Student: The target is an ArsR/SmtB family transcription factor from Alphaproteobacteria: MRTPNHLVRELEADARAAADLLRVLANEHRLLVLCALRTGELSVGQLAERVGLSQSALSQHLARLRSDRIVSTRRQGQTIFYGIADPDALSLVEALAGVMQRRREGR

The starting antibody Fv is: VH: EVQLQQSGVELVRAGSSVKMSCKASGYTFTKYVMNWVKQRPGQGLEWIGYNDPQRDTTAYNEKFKGKTTLTVDKSSSTAYMQLRSLTSEDSAVYFCARSLTPENVGAFGYWGQGTTLTVSS VL: DIQMTQIPSSLSASLGDRVSISCRASQDVSKFFNWYQQKPDGTIKLLIYFASQLQSGVPSRFSGSGSGTDYSLTISNLEQEDIATYFCQQFNRKPRTFGGGTKLEIK

Here is the predicted structure of the unmutated complex.
Amino acid sequence: MRTPNHLVRELEADARAAADLLRVLANEHRLLVLCALRTGELSVGQLAERVGLSQSALSQHLARLRSDRIVSTRRQGQTIFYGIADPDALSLVEALAGVMQRRREGR
Amino acid sequence: EVQLQQSGVELVRAGSSVKMSCKASGYTFTKYVMNWVKQRPGQGLEWIGYNDPQRDTTAYNEKFKGKTTLTVDKSSSTAYMQLRSLTSEDSAVYFCARSLTPENVGAFGYWGQGTTLTVSS
Amino acid sequence: DIQMTQIPSSLSASLGDRVSISCRASQDVSKFFNWYQQKPDGTIKLLIYFASQLQSGVPSRFSGSGSGTDYSLTISNLEQEDIATYFCQQFNRKPRTFGGGTKLEIK
Repeated sequence: MRTPNHLVRELEADARAAADLLRVLANEHRLLVLCALRTGELSVGQLAERVGLSQSALSQHLARLRSDRIVSTRRQGQTIFYGIADPDALSLVEALAGVMQRRREGR
Repeated sequence: EVQLQQSGVELVRAGSSVKMSCKASGYTFTKYVMNWVKQRPGQGLEWIGYNDPQRDTTAYNEKFKGKTTLTVDKSSSTAYMQLRSLTSEDSAVYFCARSLTPENVGAFGYWGQGTTLTVSS
Repeated sequence: DIQMTQIPSSLSASLGDRVSISCRASQDVSKFFNWYQQKPDGTIKLLIYFASQLQSGVPSRFSGSGSGTDYSLTISNLEQEDIATYFCQQFNRKPRTFGGGTKLEIK
């Protein structure tokens, strides 16, 4: 007979991991960064302009996204480009865009 | 220079186990994910799984759960793959492959030379 | 699992030719997609990552393109050292999966 404790532990582990991912994404500026990167790479300067932050303020958000492997960098010459490195993060951003569109158009 | 040196050719009998190694040098071993890939003769590539020494986690392709055990030894910068209950279907070349960057873990940026395993009946 | 269908399975071309190899994923992989080269001696190298980014040390005659489910690798000005088998790979979903390969020969 299967015990319910094993299943509950797996669900609890999934819930913690899911909450940790959502916590990284639950910031207006980090969400704007990911939205800007949804279609391709951008330089730090391009991201700062899109998000409306100084480069120093943006860099703290980028560091958080990098440490959780949500974004990665590519160097081209003296320019550093950021792109989304986590397919699950991209999928969540796309899903959120769909939800927000439904909310704009009513139920 | 990034180098992945894999252990030598293995000739083993069906039903036994084998453990092969992948010694890394030229980079900080614990910052990068190490993948393993199977290639049967004249055929395509199959991803087996990875070790993430930074997070102390392991992921497996479901097809290879129960067949393989992936481990690392951080002190020697060496990744290991053990295959158990060997059959002729396990005869292949096995590669270790390091992730491209610490963040981009799904691109296999550097590859070992491969270890050839032949399983005899 | 995401299936990767690679066409053609083999290809014969002349020095200096321009060739293209296509790879179709069974579902959207959102450019989480790479190309690898396996030389006749069995060694494998990354050519292209994130669909279109050229790996360091790879000649510029190699290029990648595509989005969604459809991707291609193009080799311009074919050279003798390009004799190899080429593999596509996705990492949008686990397990990571590879195409069946395209064996390129120079006639």

All structures and binding effects here are computed predictions, not measurements.

Numbering each chain sequentially, rate VH N104→Y / VL F91→L as positive, negative, or null for affinity.

Tutor: Null, by prediction, so the start remains the running best. VH Y104 trades a glancing contact with target S72 for packing against A85, and VH T101 and E103 gain hydrogen bonds to target S72. Losses may offset this: VL 91 no longer grazes target A85, and VL Q53 stops packing against target R74.

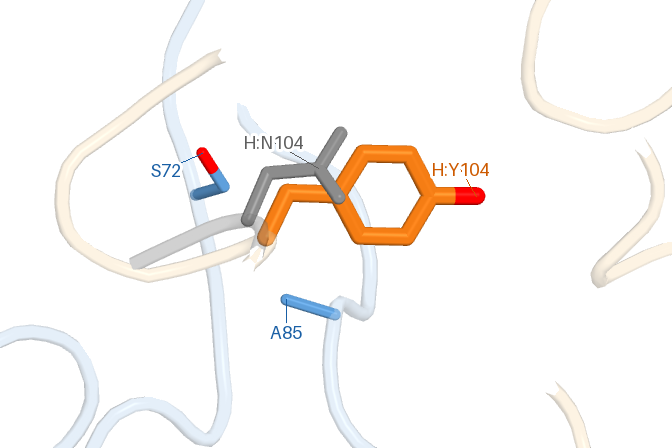
VH N104→Y near target S72 and A85, with the old side chain gray, the new one orange and target residues blue. These views use one predicted model apiece and draw its polar contacts as dashes; the text goes by what most predictions agree on, which may be fewer bonds.

Student: What does VL F50→Y / VL N92→I do to binding?

Tutor: It weakens predicted binding, and the mutant is dropped. VL I92 settles against target P87, but VL Y50 loses phenylalanine's faint contact with target I84. These small shifts don't clearly explain the decline.

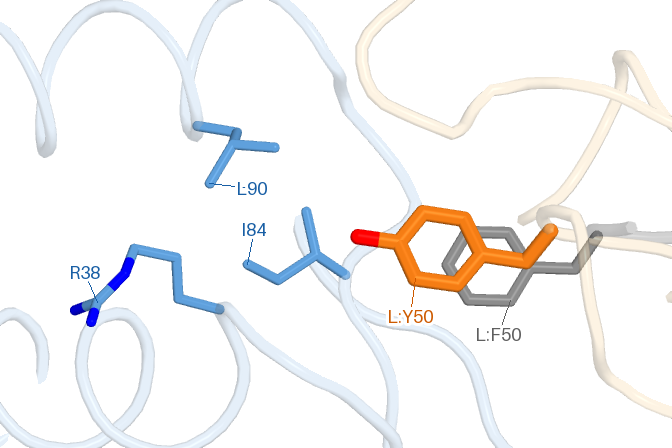
VL F50→Y with target R38, I84 and L90.

Student: Does VH P102→A / VL S30→I make a weaker binder?

Tutor: Yes, weaker as modelled, so neither mutation stays. VH A102 keeps the backbone hydrogen bond to target R69, and VL I30 rests against target L90. VL Q53 loses its packing with target R74, though the cause of the decline is unclear.

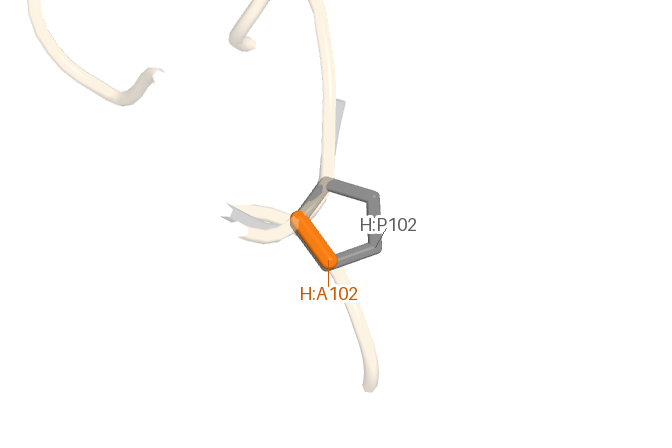
VH P102→A, with no target residue close enough to draw.

Student: How would you rate VH R55→E / VL R93→D for affinity?

Tutor: Strongly negative in the prediction, and discarded. VH R55 lay against target R69 and hydrogen-bonded to the S67 backbone, while VL R93 formed a salt bridge with target D88. The mutant has no reliable pose. An aspartate might repel D88, but either charge reversal could be responsible.

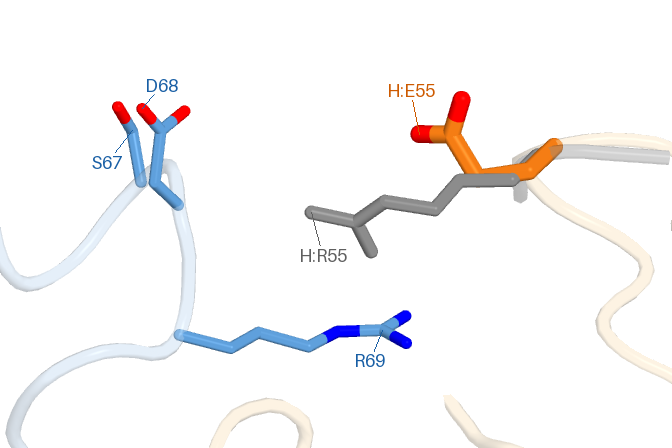
VH R55→E overlaid on the earlier pose, near target S67, D68 and R69.

Student: What happens with VH D52→N / VH V105→I?

Tutor: Predicted binding falls sharply, and the start stays. Both original residues met target R69, VH D52 through a salt bridge and VH V105 through packing. Removing the charge plausibly hurts, but the mutant can't be placed confidently, and isoleucine's bulk may also matter.

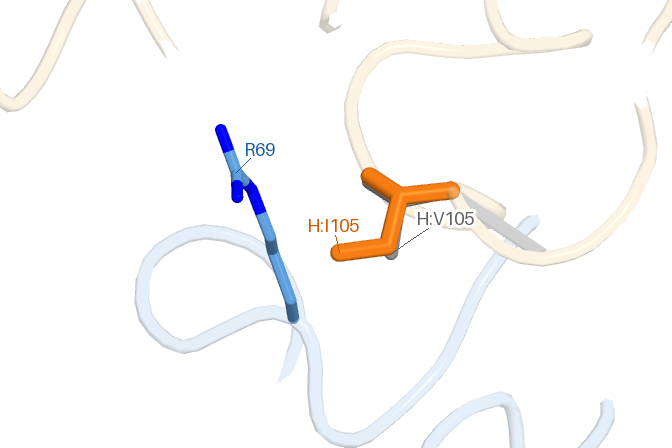
VH V105→I overlaid on the earlier pose, beside target R69.

Student: Is the binder weaker with VH R55→L / VH P102→D / VL N92→D?

Tutor: Yes, it is predicted to be far weaker and is set aside. Leucine cannot reproduce VH R55's hydrogen bond to target S67, and acids arrive where VH P102 met target R69 and VL N92 grazed target P87. No dependable complex emerges to separate these effects.

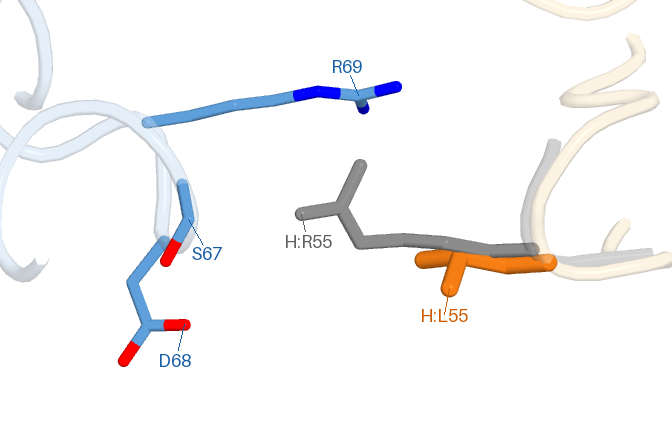
VH R55→L overlaid on the earlier pose, near target S67, D68 and R69.

Student: Rate VH P102→A / VL S30→T / VL F32→S for affinity.

Tutor: Very negative, as computed, so nothing carries forward. VL F32 covered the target's I84 to P87 stretch and L90. Serine is probably too small to replace that ring, although the new pose is uncertain and the other mutations may contribute.

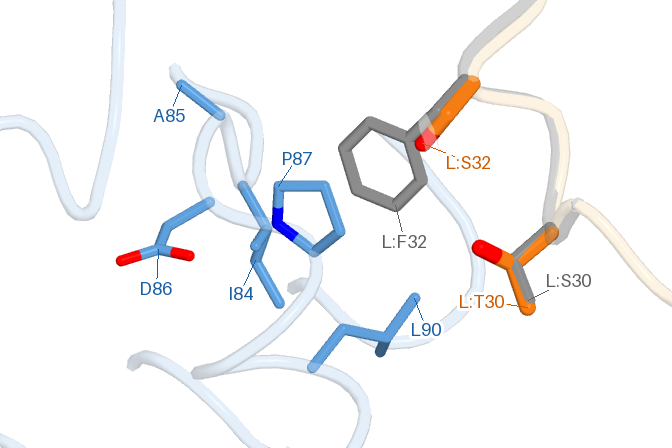
VL F32→S / VL S30→T overlaid on the earlier pose, near target I84, P87 and L90.

Student: What does VH R55→Y / VL F50→I do?

Tutor: It greatly weakens modelled binding and is rejected. With no trustworthy pose, I can only infer that tyrosine poorly replaces VH R55 at target S67 and R69, or that the VL F50 ring matters more than its slight contact with target I84 suggests.

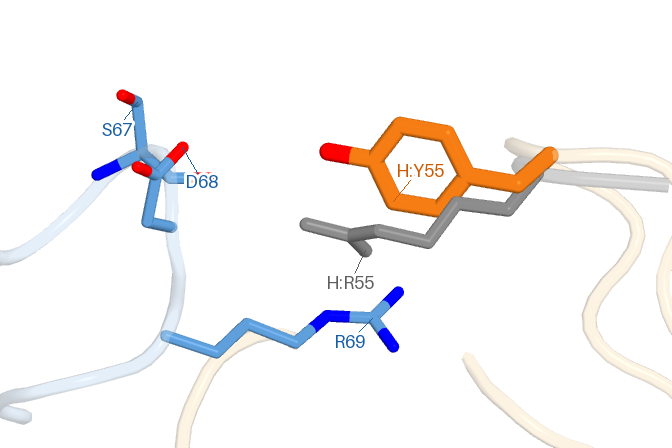
VH R55→Y overlaid on the earlier pose, near target S67, D68 and R69.

Student: Might VH P102→R / VL Q53→N weaken the binder?

Tutor: It is predicted to be stronger, in fact, and becomes the running best. VH R102 retains the backbone hydrogen bond to target R69. VL N53 still lies against target R74 but lacks glutamine's hydrogen bond, and VL F32 loses its packing with target I84. The contacts don't explain the gain.

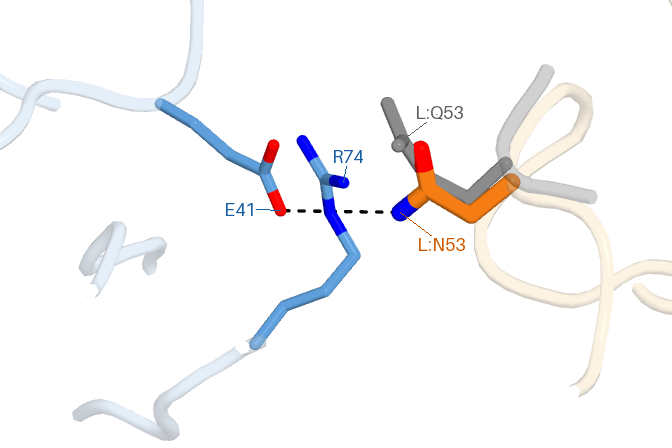
VL Q53→N beside target E41 and R74.

Student: Is VH V33→W / VL F32→Y positive, negative, or null?

Tutor: Heavily negative for predicted affinity, so the running best stands. VH V33 only brushed target R69, while VL F32 sat against target A85 to P87 and L90. Either larger replacement might crowd the interface, but there is no reliable pose to check.

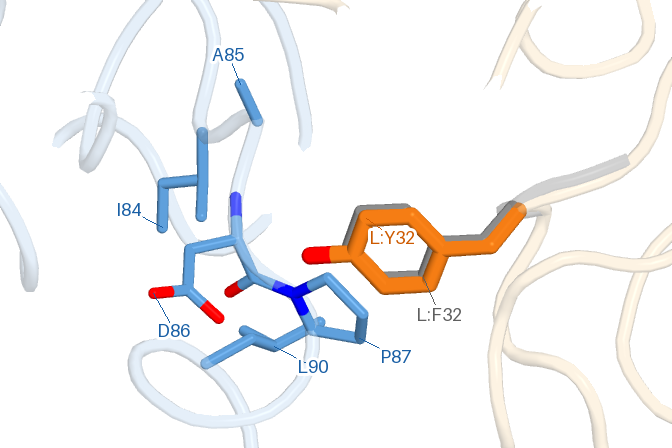
VL F32→Y overlaid on the earlier pose, near target A85, D86, P87 and L90.

Student: What does VH L100→N / VH E103→D do to binding?

Tutor: It strengthens predicted binding, and both mutations join the running best. VH E103 simply packed against target R66 and S72, whereas VH D103 forms a salt bridge with R66 and still touches S72. The shorter acid may position its charge better. VL F32 and F91 also gain packing with target I84 and P87, respectively. VH 100 makes no lasting contact before or after, but could help indirectly.

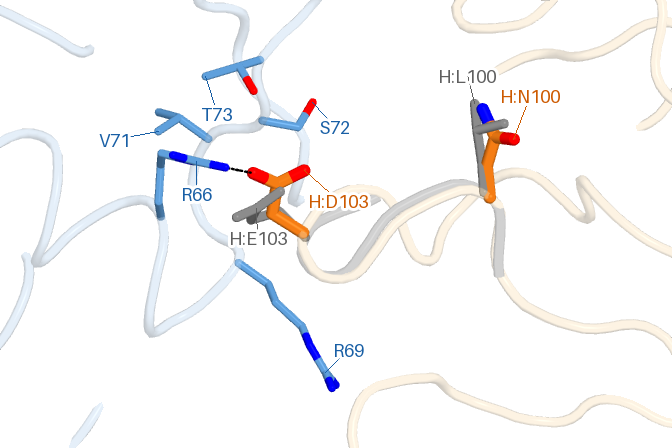
VH E103→D / VH L100→N with target R66, R69 and S72.

Student: Does VH K31→G / VL S30→R / VL N92→G make a weaker binder?

Tutor: No, a stronger one by prediction, and the new running best. VL S30 merely grazed target L90. The long arginine lies along it, hydrogen-bonds to target S91 and the P87 backbone, and forms a salt bridge with E94. Elsewhere, VL K94 pairs with target D88, while VH R55 loses its hydrogen bond to target S67. VL R30 looks the likeliest contributor, but isn't isolated from the glycines, whose contacts remain faint.

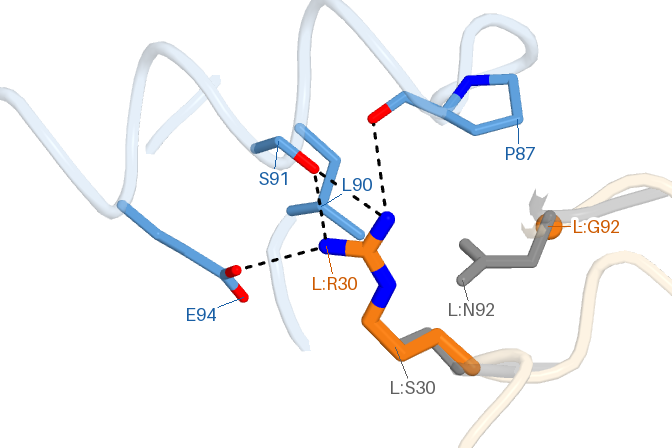
VL S30→R / VL N92→G with target P87, L90, S91 and E94.

Student: Rate VH D103→W / VL F50→Y for affinity.

Tutor: Strongly negative as modelled, and not kept. VH W103 touches target R66 and S72 but cannot form the salt bridge, and VL Y50 trades packing against target A85 for a brush with I84. Those losses probably outweigh VH R55's restored hydrogen bond to target S67.

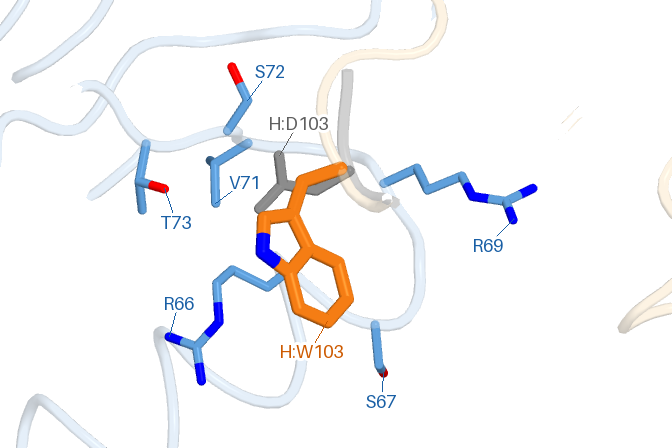
VH D103→W with target R66, R69 and S72.

Student: How does VH R55→L / VL N53→R affect binding?

Tutor: Predicted binding drops steeply, so the running best holds. VH L55 loses most of the contact with target R69. VL N53 by now hydrogen-bonds to target E41 and R74. Arginine there forms a salt bridge with E41 but puts positive charge beside R74, which may repel it. VL Y49 also loses its packing with target R74.

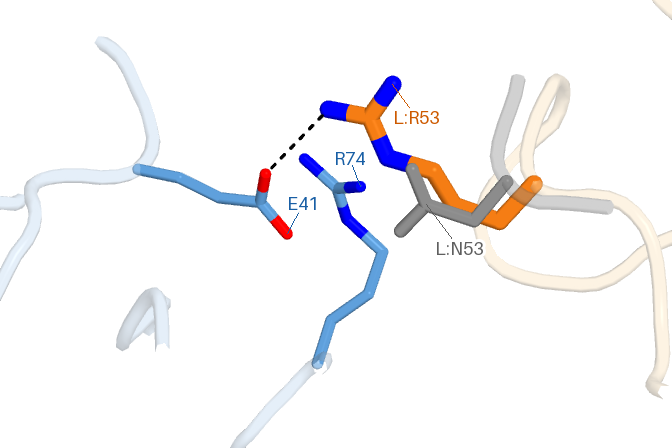
VL N53→R beside target E41 and R74.

Student: Would VH D52→T / VL Y49→F / VL G92→E weaken the binder?

Tutor: Yes, greatly, according to the prediction, so it is dropped. Threonine cannot keep VH D52's salt bridge to target R69, VL 49 loses a hydroxyl near target R74, and VL 92 gains an acid near target P87. The pose is unresolved, and any of these could contribute.

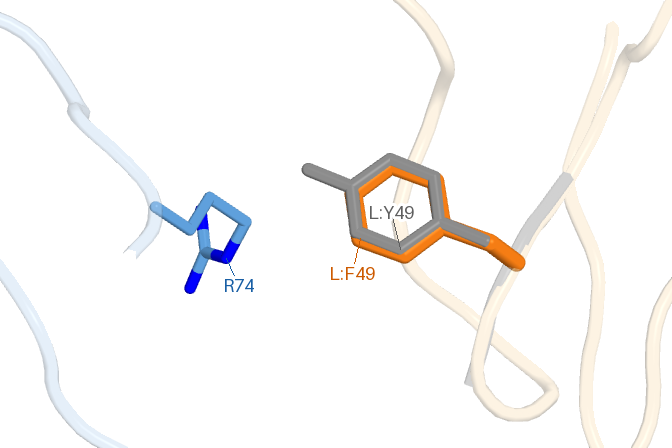
VL Y49→F overlaid on the earlier pose, beside target R74.

Student: Which design is best overall?

Tutor: The one carrying VH K31→G / L100→N / P102→R / E103→D and VL S30→R / Q53→N / N92→G. It is predicted to bind far better than the start, with a confidently modelled interface: VH: EVQLQQSGVELVRAGSSVKMSCKASGYTFTGYVMNWVKQRPGQGLEWIGYNDPQRDTTAYNEKFKGKTTLTVDKSSSTAYMQLRSLTSEDSAVYFCARSNTRDNVGAFGYWGQGTTLTVSS VL: DIQMTQIPSSLSASLGDRVSISCRASQDVRKFFNWYQQKPDGTIKLLIYFASNLQSGVPSRFSGSGSGTDYSLTISNLEQEDIATYFCQQFGRKPRTFGGGTKLEIK

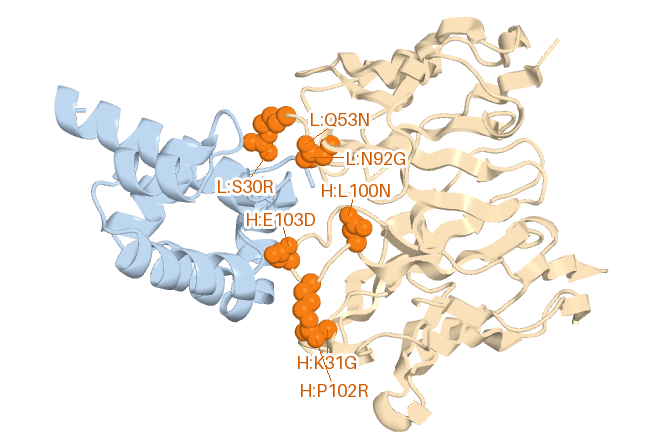
The final complex, with the target pale blue, the binder pale orange and side chains that differ from the start as orange spheres.

Student: What does this target want from a binder?

Tutor: The predictions favor short acids facing its arginines: VH D52 at target R69 and VH D103 at target R66. VH Q54, R55, V105 and the backbone of VH 102 also surround R69. They favor a phenylalanine ring at VL 32 over target I84 to P87 and L90, supported by aromatic VL F50 and F91. Long positive side chains suit the target's acidic helix, with VL R30 reaching target E94 and VL K94 reaching target D88. Near target E41 and R74, a small neutral amide suits VL 53, with VL Y49 against R74.

They disfavor removing those acids, replacing VH R55, VL F32 or VL F50, and putting arginine at VL 53. Every mutant combines mutations, so each single-position preference remains an inference.